# Antibody design against a bacterial mannose-6-phosphate isomerase type II C-terminal domain-containing protein

Target sequence: MANRVERPWGWFENLGSGDGYQVKRLCIHAGQRISLQRHRHRLEHWVVVAGDGELECDGERIAAAPGTTLLVPCGAIHRASAGPSDLLIVEVQRGDLLSEDDIERLADDYQRAPQP

Starting antibody Fv, with VH and VL each numbered sequentially: VH: EVQLQQSGPELVQPGASVKISCKTSGYTYDHYKTHWVKQSHGKSLEWIGGIREHNGRTSYKQSFKDKATLTVDKSSSTAYMELNSLTSEDSAVYYCATQMFEYWGQGTLVTVSA VL: DILLTQSPAILSVSPGERVSFSCRASQSEEGFLHWFQQRINGSPRLLIEYATNLASGIPSRFSGSGSGTDFTLTINSVESEDIADYYCQQEDRTLLTFGSGTKLEIK

This is the structural model for those sequences.
Amino acid sequence: MANRVERPWGWFENLGSGDGYQVKRLCIHAGQRISLQRHRHRLEHWVVVAGDGELECDGERIAAAPGTTLLVPCGAIHRASAGPSDLLIVEVQRGDLLSEDDIERLADDYQRAPQP
Amino acid sequence: EVQLQQSGPELVQPGASVKISCKTSGYTYDHYKTHWVKQSHGKSLEWIGGIREHNGRTSYKQSFKDKATLTVDKSSSTAYMELNSLTSEDSAVYYCATQMFEYWGQGTLVTVSA
Amino acid sequence: DILLTQSPAILSVSPGERVSFSCRASQSEEGFLHWFQQRINGSPRLLIEYATNLASGIPSRFSGSGSGTDFTLTINSVESEDIADYYCQQEDRTLLTFGSGTKLEIK
Repeated sequence: MANRVERPWGWFENLGSGDGYQVKRLCIHAGQRISLQRHRHRLEHWVVVAGDGELECDGERIAAAPGTTLLVPCGAIHRASAGPSDLLIVEVQRGDLLSEDDIERLADDYQRAPQP
Repeated sequence: EVQLQQSGPELVQPGASVKISCKTSGYTYDHYKTHWVKQSHGKSLEWIGGIREHNGRTSYKQSFKDKATLTVDKSSSTAYMELNSLTSEDSAVYYCATQMFEYWGQGTLVTVSA
Repeated sequence: DILLTQSPAILSVSPGERVSFSCRASQSEEGFLHWFQQRINGSPRLLIEYATNLASGIPSRFSGSGSGTDFTLTINSVESEDIADYYCQQEDRTLLTFGSGTKLEIK
């Protein structure tokens, strides 16, 4: 029974972890998107397991469908957006700092990005 | 500790090519991006382009697309920049830097002499 | 294409003075502005990320402000080791542009 963390766009849950890695499941509700973000101390391997939408990384956009994969390198600006159905992503995070505090939000539909 | 070590100075003739190396060491460079920057004597910095280590994907400033070719050798953690058809306008110090510009190489002086 | 104009080209100040560097982007966008220092014969050094965030290891006398098209780097009390060239940079997902630079001199 993983602990679900609620977010304005949906939720995520930690599925497991070990030395230098963490596995999460994200659900992005229909029509929602995570913040445009980067993180400097980890990379992420994304696998879309259900739903539809769009993934963005390093300025490239690709359609999200079950089976779509994406490598998000350290420092890469990225975002995932759900289409008309909930978008479910399983991600493996690898790095030497696996913390929500490593997230640098660059744009956010929910006013969570830092403002001057 | 992250370190970027560049190859030494080059003295070359007009019309020749030169290849500059940038070897990266440190744990934070897995799948990293390397940037290249030109600085002519007494002038500002110019971004040339960048290359992603894991897939070789490049981006270039438009003015450098026909001048510079970026490559990477993943096994040695070394990025390369080749400059072709050299002219005196290419005489400069060239830097490599990490994705977020938090670490820079020491610079490589290229001098194109007539 | 973003043009970053820094003014003035040269700033001359006395030690201990407050100094400000101006950077203007030719257009506003979602890009991110950063500041760099380059001492004579040295490699550039990151000072400020995202217009306002002090980079790791940078003294607190440095600060950044601004948004949109107008950005400012400030040194609240100039020290002799601050003699350098200062550059702004705009990052846009995959492309980057450096400003023209401002040279700081001590009178």

All structures and binding effects here are computed predictions; none come from measurements.

## VH M100P, VL F32W and VL R93K

With these replacements, the modelled complex is likely far looser than with the starting design, which remains the baseline. Originally, VH M100 lies against target R38 and R40, VL F32 against target L106, and VL R93 forms a salt bridge with target E56. The variant has no reliable pose, so the responsible change is unclear.

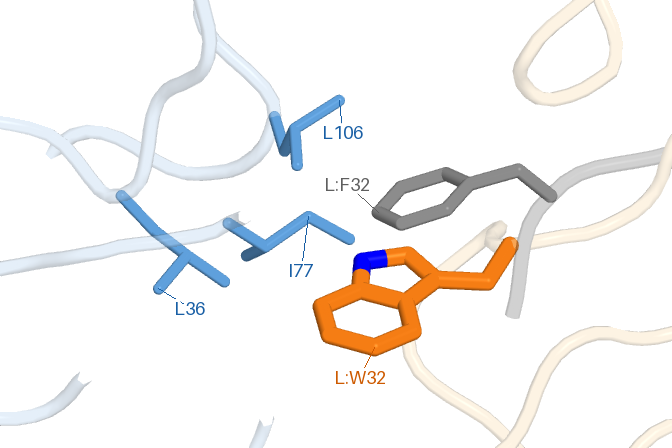
VL F32W near target L36, I77 and L106, with the old side chain gray, the new one orange and target residues blue. Dashes in these pictures mark polar contacts in a single prediction; the discussion ignores those that don't recur across predictions.

## VH T28R, VH R52G and VL F32M

The model says these replacements leave binding about the same, and the baseline stands. VH G52 gives up arginine's salt bridge with target D58 and its contact with P73. Meanwhile, VH R28 pairs with target D96, VH Q99 gains a hydrogen bond to target D58, and VL M32 still meets target L106. Gains and losses may cancel.

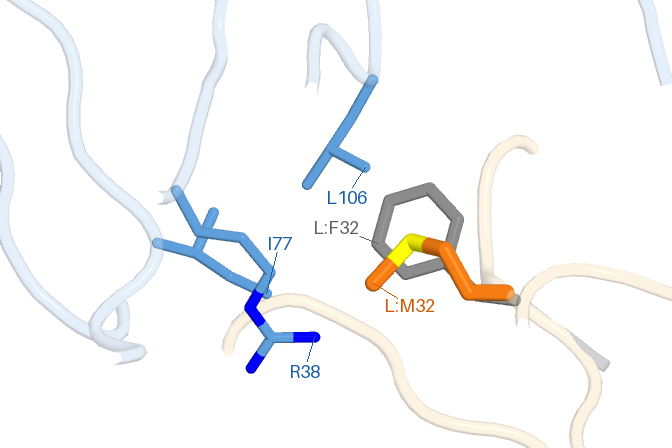
VL F32M beside target R38, I77 and L106.

## VH M100F and VL Y50G

Given these replacements, the antibody is predicted to bind better, and this variant becomes the baseline. VH F100 keeps methionine's contacts with target R38 and R40 and also reaches G75. An aromatic ring suits the flat, charged ends of arginines, which may explain the gain. However, the pose shifts and VL G50 loses tyrosine's hydrogen bonds to target R38 and E104, so neither replacement earns sole credit.

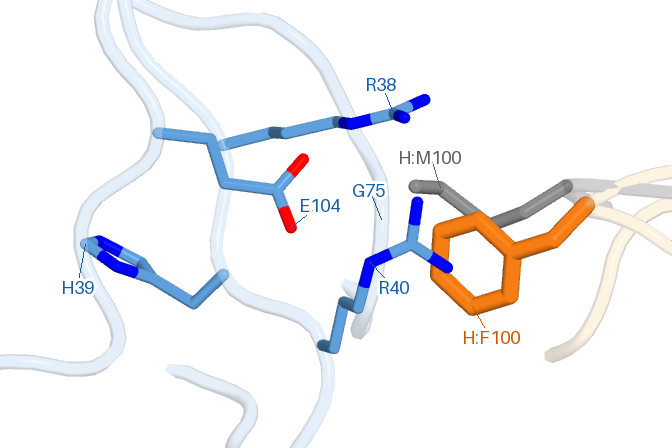
VH M100F among target R38, H39, R40, G75 and E104.

## VH D30E, VH Q99E and VL G50Y

This variant is predicted to bind better and takes over as the baseline. VH E30, like the shorter aspartate, touches target L43 and pairs with R94. VH E99 rests against target G75, whereas glutamine hydrogen-bonded to the C74 backbone. The restored VL Y50 hydrogen-bonds to target R38 and lies against R38 and E104. Refilling that space plausibly helps, though its share is not isolated.

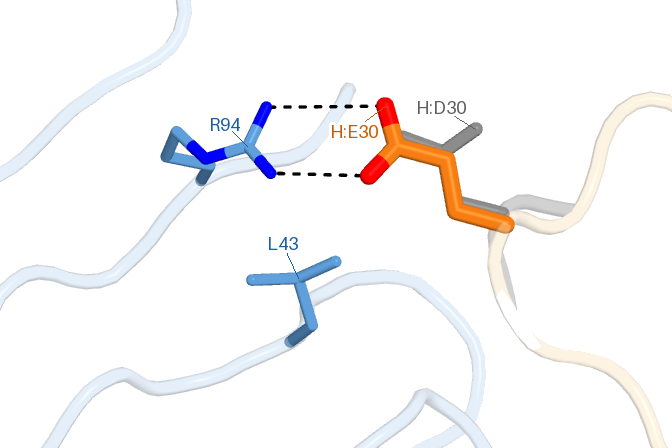
VH D30E beside target L43 and R94.

## VH Y29F, VH R52Q and VL G31R

In the prediction, this variant performs far worse than the baseline and is set aside. VH F29 loses tyrosine's hydrogen bond to the target R40 backbone and settles toward R42, L43 and G95. VH Q52 still touches target P73 but loses the salt bridge with D58, while VL R31 finds no lasting partner. Losing both polar links may loosen this side of the interface.

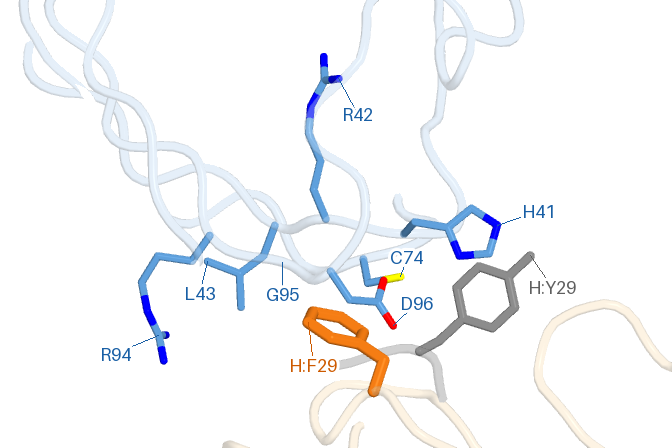
VH Y29F near target R42, L43, C74 and G95, with the old binder laid onto the new pose.

## VH E30R and VH R57G

This variant is expected to be a far weaker binder, so the baseline holds. VH E30's salt bridge with target R94 and VH R57's with target E60 both disappear, and the pose moves. The charge reversal is a likely culprit, since it puts a positive side chain where an acid complemented the target's arginine.

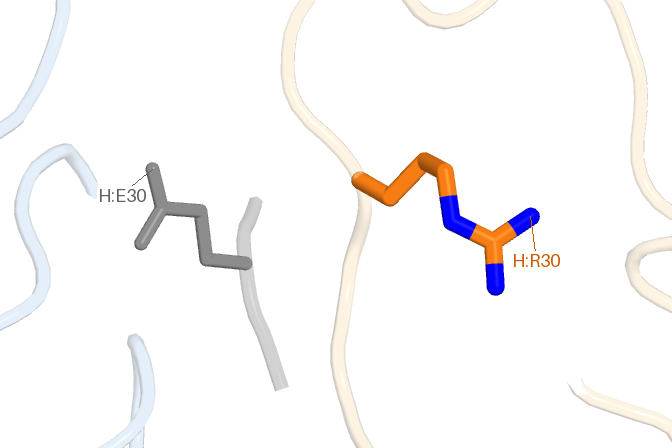
VH E30R, with the old binder laid onto the new pose and no target residue close enough to draw.

## VH T34V, VL E29I and VL N53K

The complex bearing these replacements is predicted to be far looser than the baseline, which is kept. Neither VH 34 nor VL 29 holds a steady target contact before or after. VL N53 only grazes target E104, whereas lysine brings positive charge near R40. Repulsion could contribute, as could altered loop shapes.

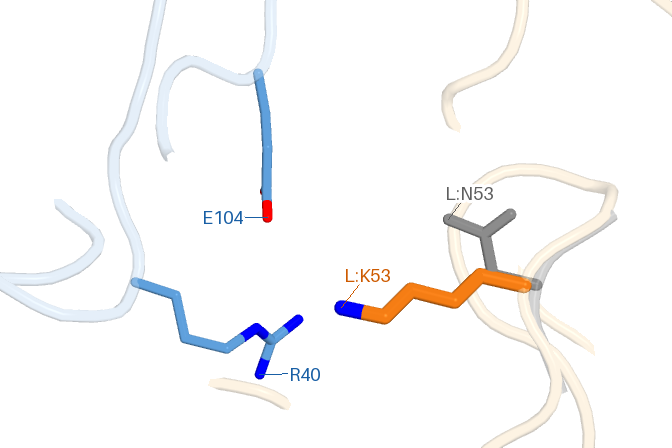
VL N53K near target R40 and E104.

## VH R57N and VL T94N

The model says this pair leaves binding essentially unchanged, and it is not adopted. VH N57 loses arginine's salt bridge with target E60. VL N94 keeps threonine's contact with target D58 and adds a hydrogen bond to its backbone. Either the new bond compensates, or the salt bridge contributes little.

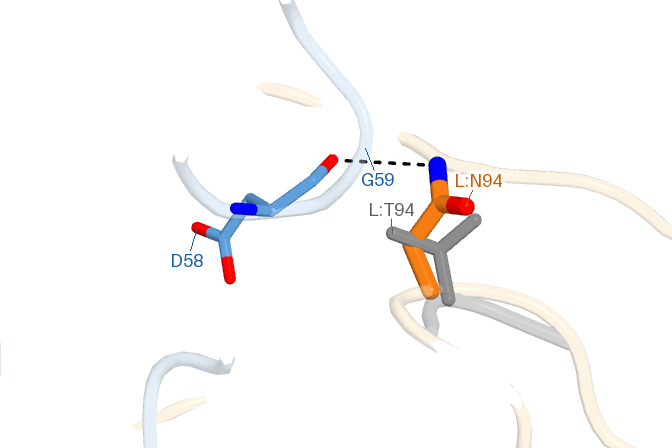
VL T94N beside target D58 and G59.

## VH E99R and VL G31E

With these replacements, the antibody is expected to bind far worse, and the baseline stays. VH E99 sits against target G75, while VL G31 only brushes target L106. Larger side chains might crowd either site, but the model finds no dependable pose in which to check.

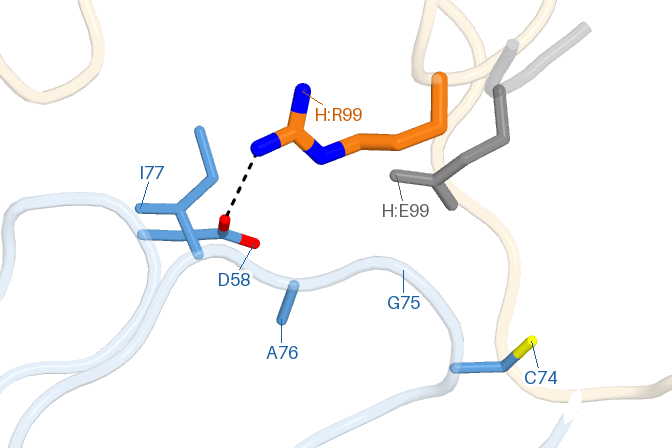
VH E99R with target D58, C74, G75, A76 and I77.

## VH F100Y and VL F32P

Here the prediction is for far worse binding, so neither replacement is kept. VL F32 spreads across target R38, I77, E104, R105 and L106; proline merely skims L106. VH Y100 retains target R40 and G75 but loses R38, as does VL Y50. The aromatic cluster around target R38 thus comes apart, a plausible cause of the decline.

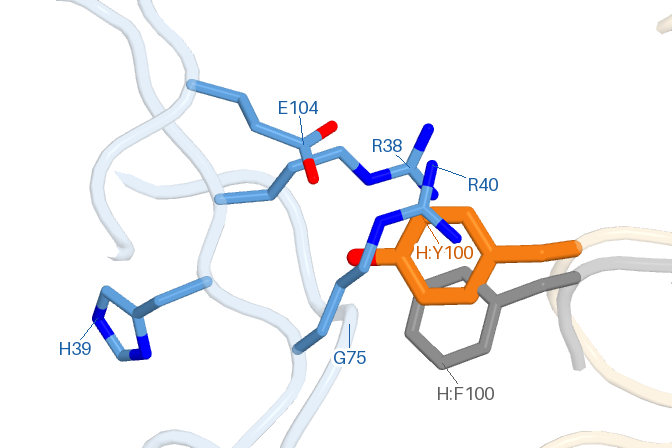
VH F100Y among target R38, H39, R40, G75 and E104.

## VH Y29F and VL E30D

This variant is predicted to perform worse than the baseline and is dropped. Without its hydroxyl, VH F29 still touches target R40 but cannot hydrogen-bond to its backbone. The shorter VL D30 weakens the contact with target A107, and nearby VL F32 loses target R38, E104 and R105. Both variants carrying VH Y29F fare poorly, suggesting that the hydroxyl helps, though neither tests it alone.

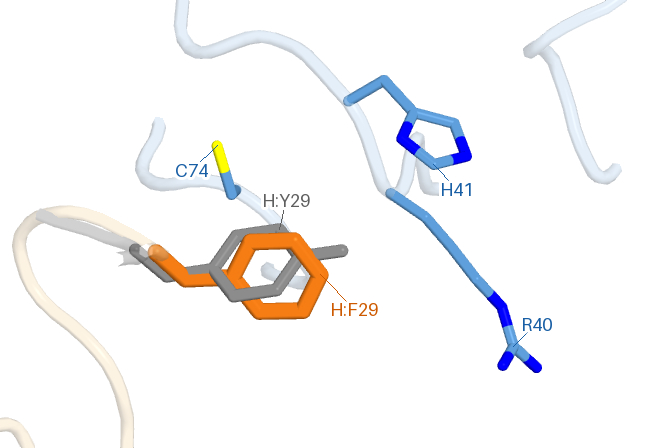
VH Y29F beside target R40, H41 and C74.

## VH R52D, VH F100Q and VL R93K

This variant is computed to be a far weaker binder, leaving the baseline in place. VH R52D puts an acid where arginine paired with target D58. VH F100Q removes the ring against target R38 and R40, and VL R93K shortens the partner of target E56. No trustworthy pose emerges, so repulsion and lost packing remain conjectures.

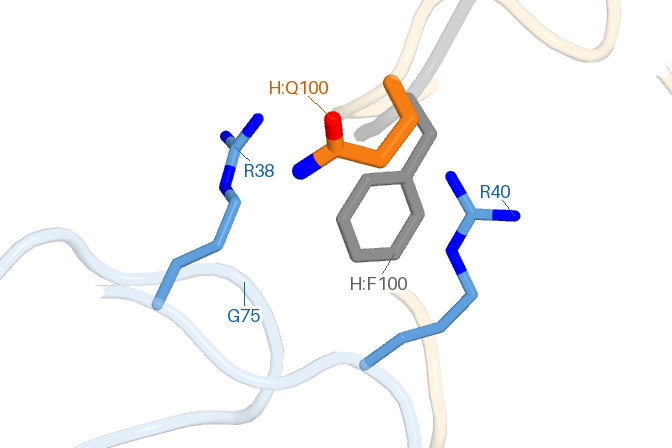
VH F100Q near target R38, R40 and G75, with the variant laid onto the earlier design's pose.

## VL L33Y and VL D92Q

The complex with these replacements is predicted to be tighter, and both enter the baseline. VL 33 has no steady target contact in either form, and VL Q92 only grazes target I77 and L106. Nearby, VL R93 gains packing against target E56, while VL T94 eases away from target D58. These small changes do not clearly explain the gain; an effect on loop shape is possible.

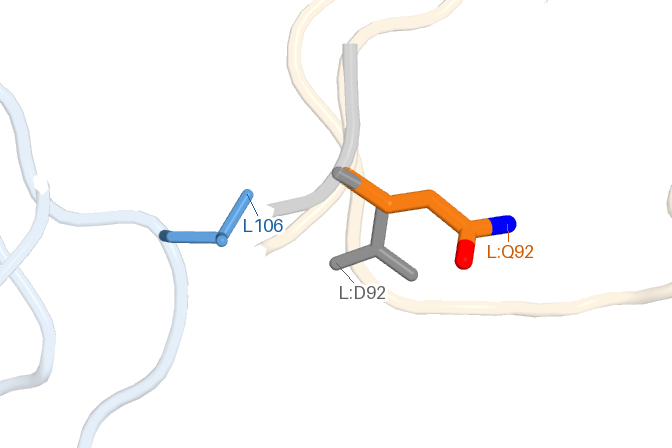
VL D92Q near target L106.

## VH H31R, VH R52F and VL G31D

The model says these replacements greatly weaken the interface, and they are discarded. In the baseline, VH H31 rests on target L71 and P73, a nonpolar patch that may suit arginine poorly. Phenylalanine cannot reproduce VH R52's salt bridge with target D58, and VL D31 adds charge near target L106. With no reliable pose, the cause stays open.

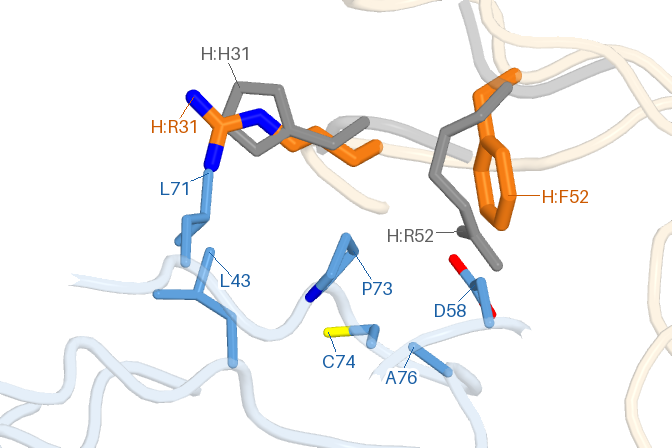
VH R52F and VH H31R with target L43, D58, L71, P73, C74 and A76.

## VH R57P and VL Y50W

Given this pair, the antibody is expected to bind far worse, so the baseline is retained. VH P57 loses contact with target E60 and may distort its own loop. VL W50 hydrogen-bonds to target E104 but gives up tyrosine's hydrogen bond and packing with R38. The larger ring may fit this site poorly.

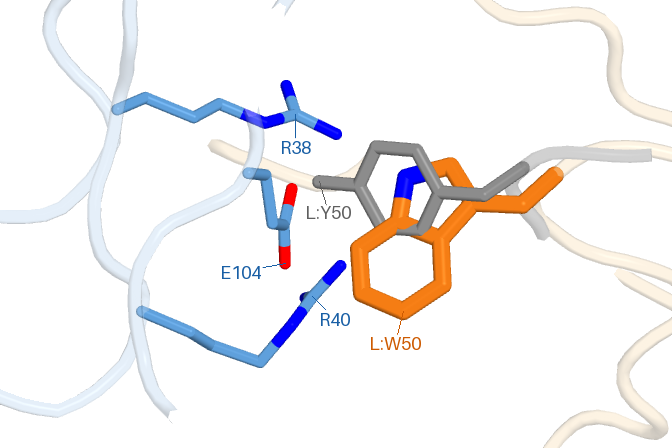
VL Y50W beside target R38, R40 and E104.

## VL Y50E and VL T94G

Predicted binding is far worse for this variant, and the baseline stands. VL E50 forms salt bridges with target R38 and R40, but sacrifices the ring's packing and approaches the like-charged target E104. VL G94 removes a side chain that only brushed target D58 and G59, and VL R93 loses packing against target E56. New salt bridges evidently need not outweigh such costs.

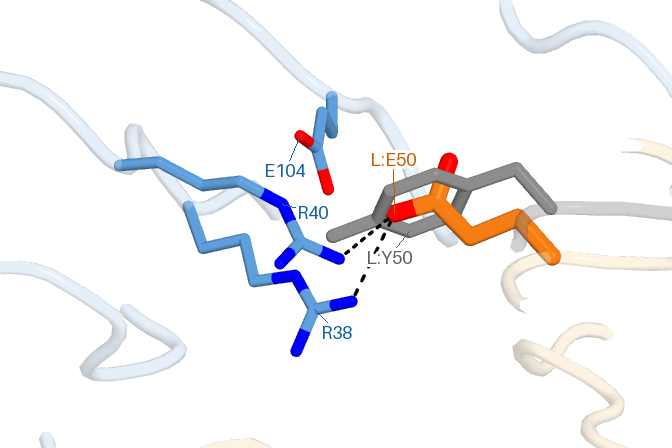
VL Y50E beside target R38, R40 and E104.

## The final design

The best design carries VH D30E, Q99E and M100F with VL L33Y and D92Q, and has its original VL Y50 restored. It is predicted to bind far better than the start, with a confidently modelled interface.

Final sequence: VH: EVQLQQSGPELVQPGASVKISCKTSGYTYEHYKTHWVKQSHGKSLEWIGGIREHNGRTSYKQSFKDKATLTVDKSSSTAYMELNSLTSEDSAVYYCATEFFEYWGQGTLVTVSA VL: DILLTQSPAILSVSPGERVSFSCRASQSEEGFYHWFQQRINGSPRLLIEYATNLASGIPSRFSGSGSGTDFTLTINSVESEDIADYYCQQEQRTLLTFGSGTKLEIK

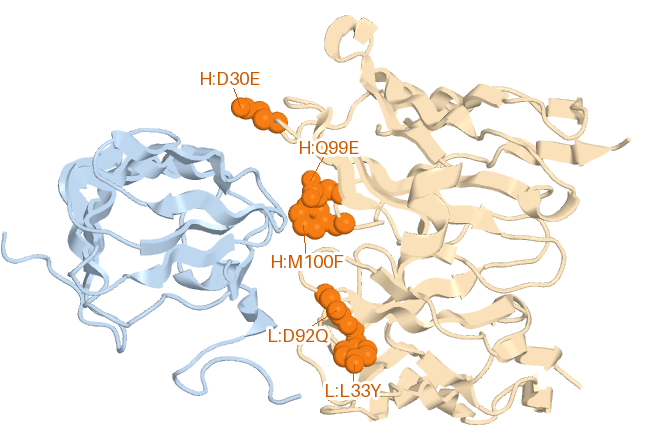
The final complex, with the target pale blue, the binder pale orange and side chains that differ from the start as orange spheres.

## What this target wants

The predictions favor aromatic packing supported by acids around target R38 and R40. VH F100 covers target R40 and G75, VL Y50 hydrogen-bonds to target R38, and VL F32 spans target R38 and E104 through L106, although methionine there appears tolerable in an earlier variant. VL E49 and E91 pair with target R40 and R38, respectively.

Elsewhere, they favor an acid at VH 30 facing target R94, tyrosine at VH 29, and histidines at VH 31 and 54 against target L71. Positive side chains complement the target's acids: VH K33 and R52 meet D58, and VL R93 meets E56. VH R52 and R57 appear replaceable when other contacts are gained.

The predictions disfavor positive charge at VH 30, VH 99 or VL 53, proline at contact positions, and tryptophan or glutamate at VL 50. Because every variant combines replacements, these preferences remain inferences.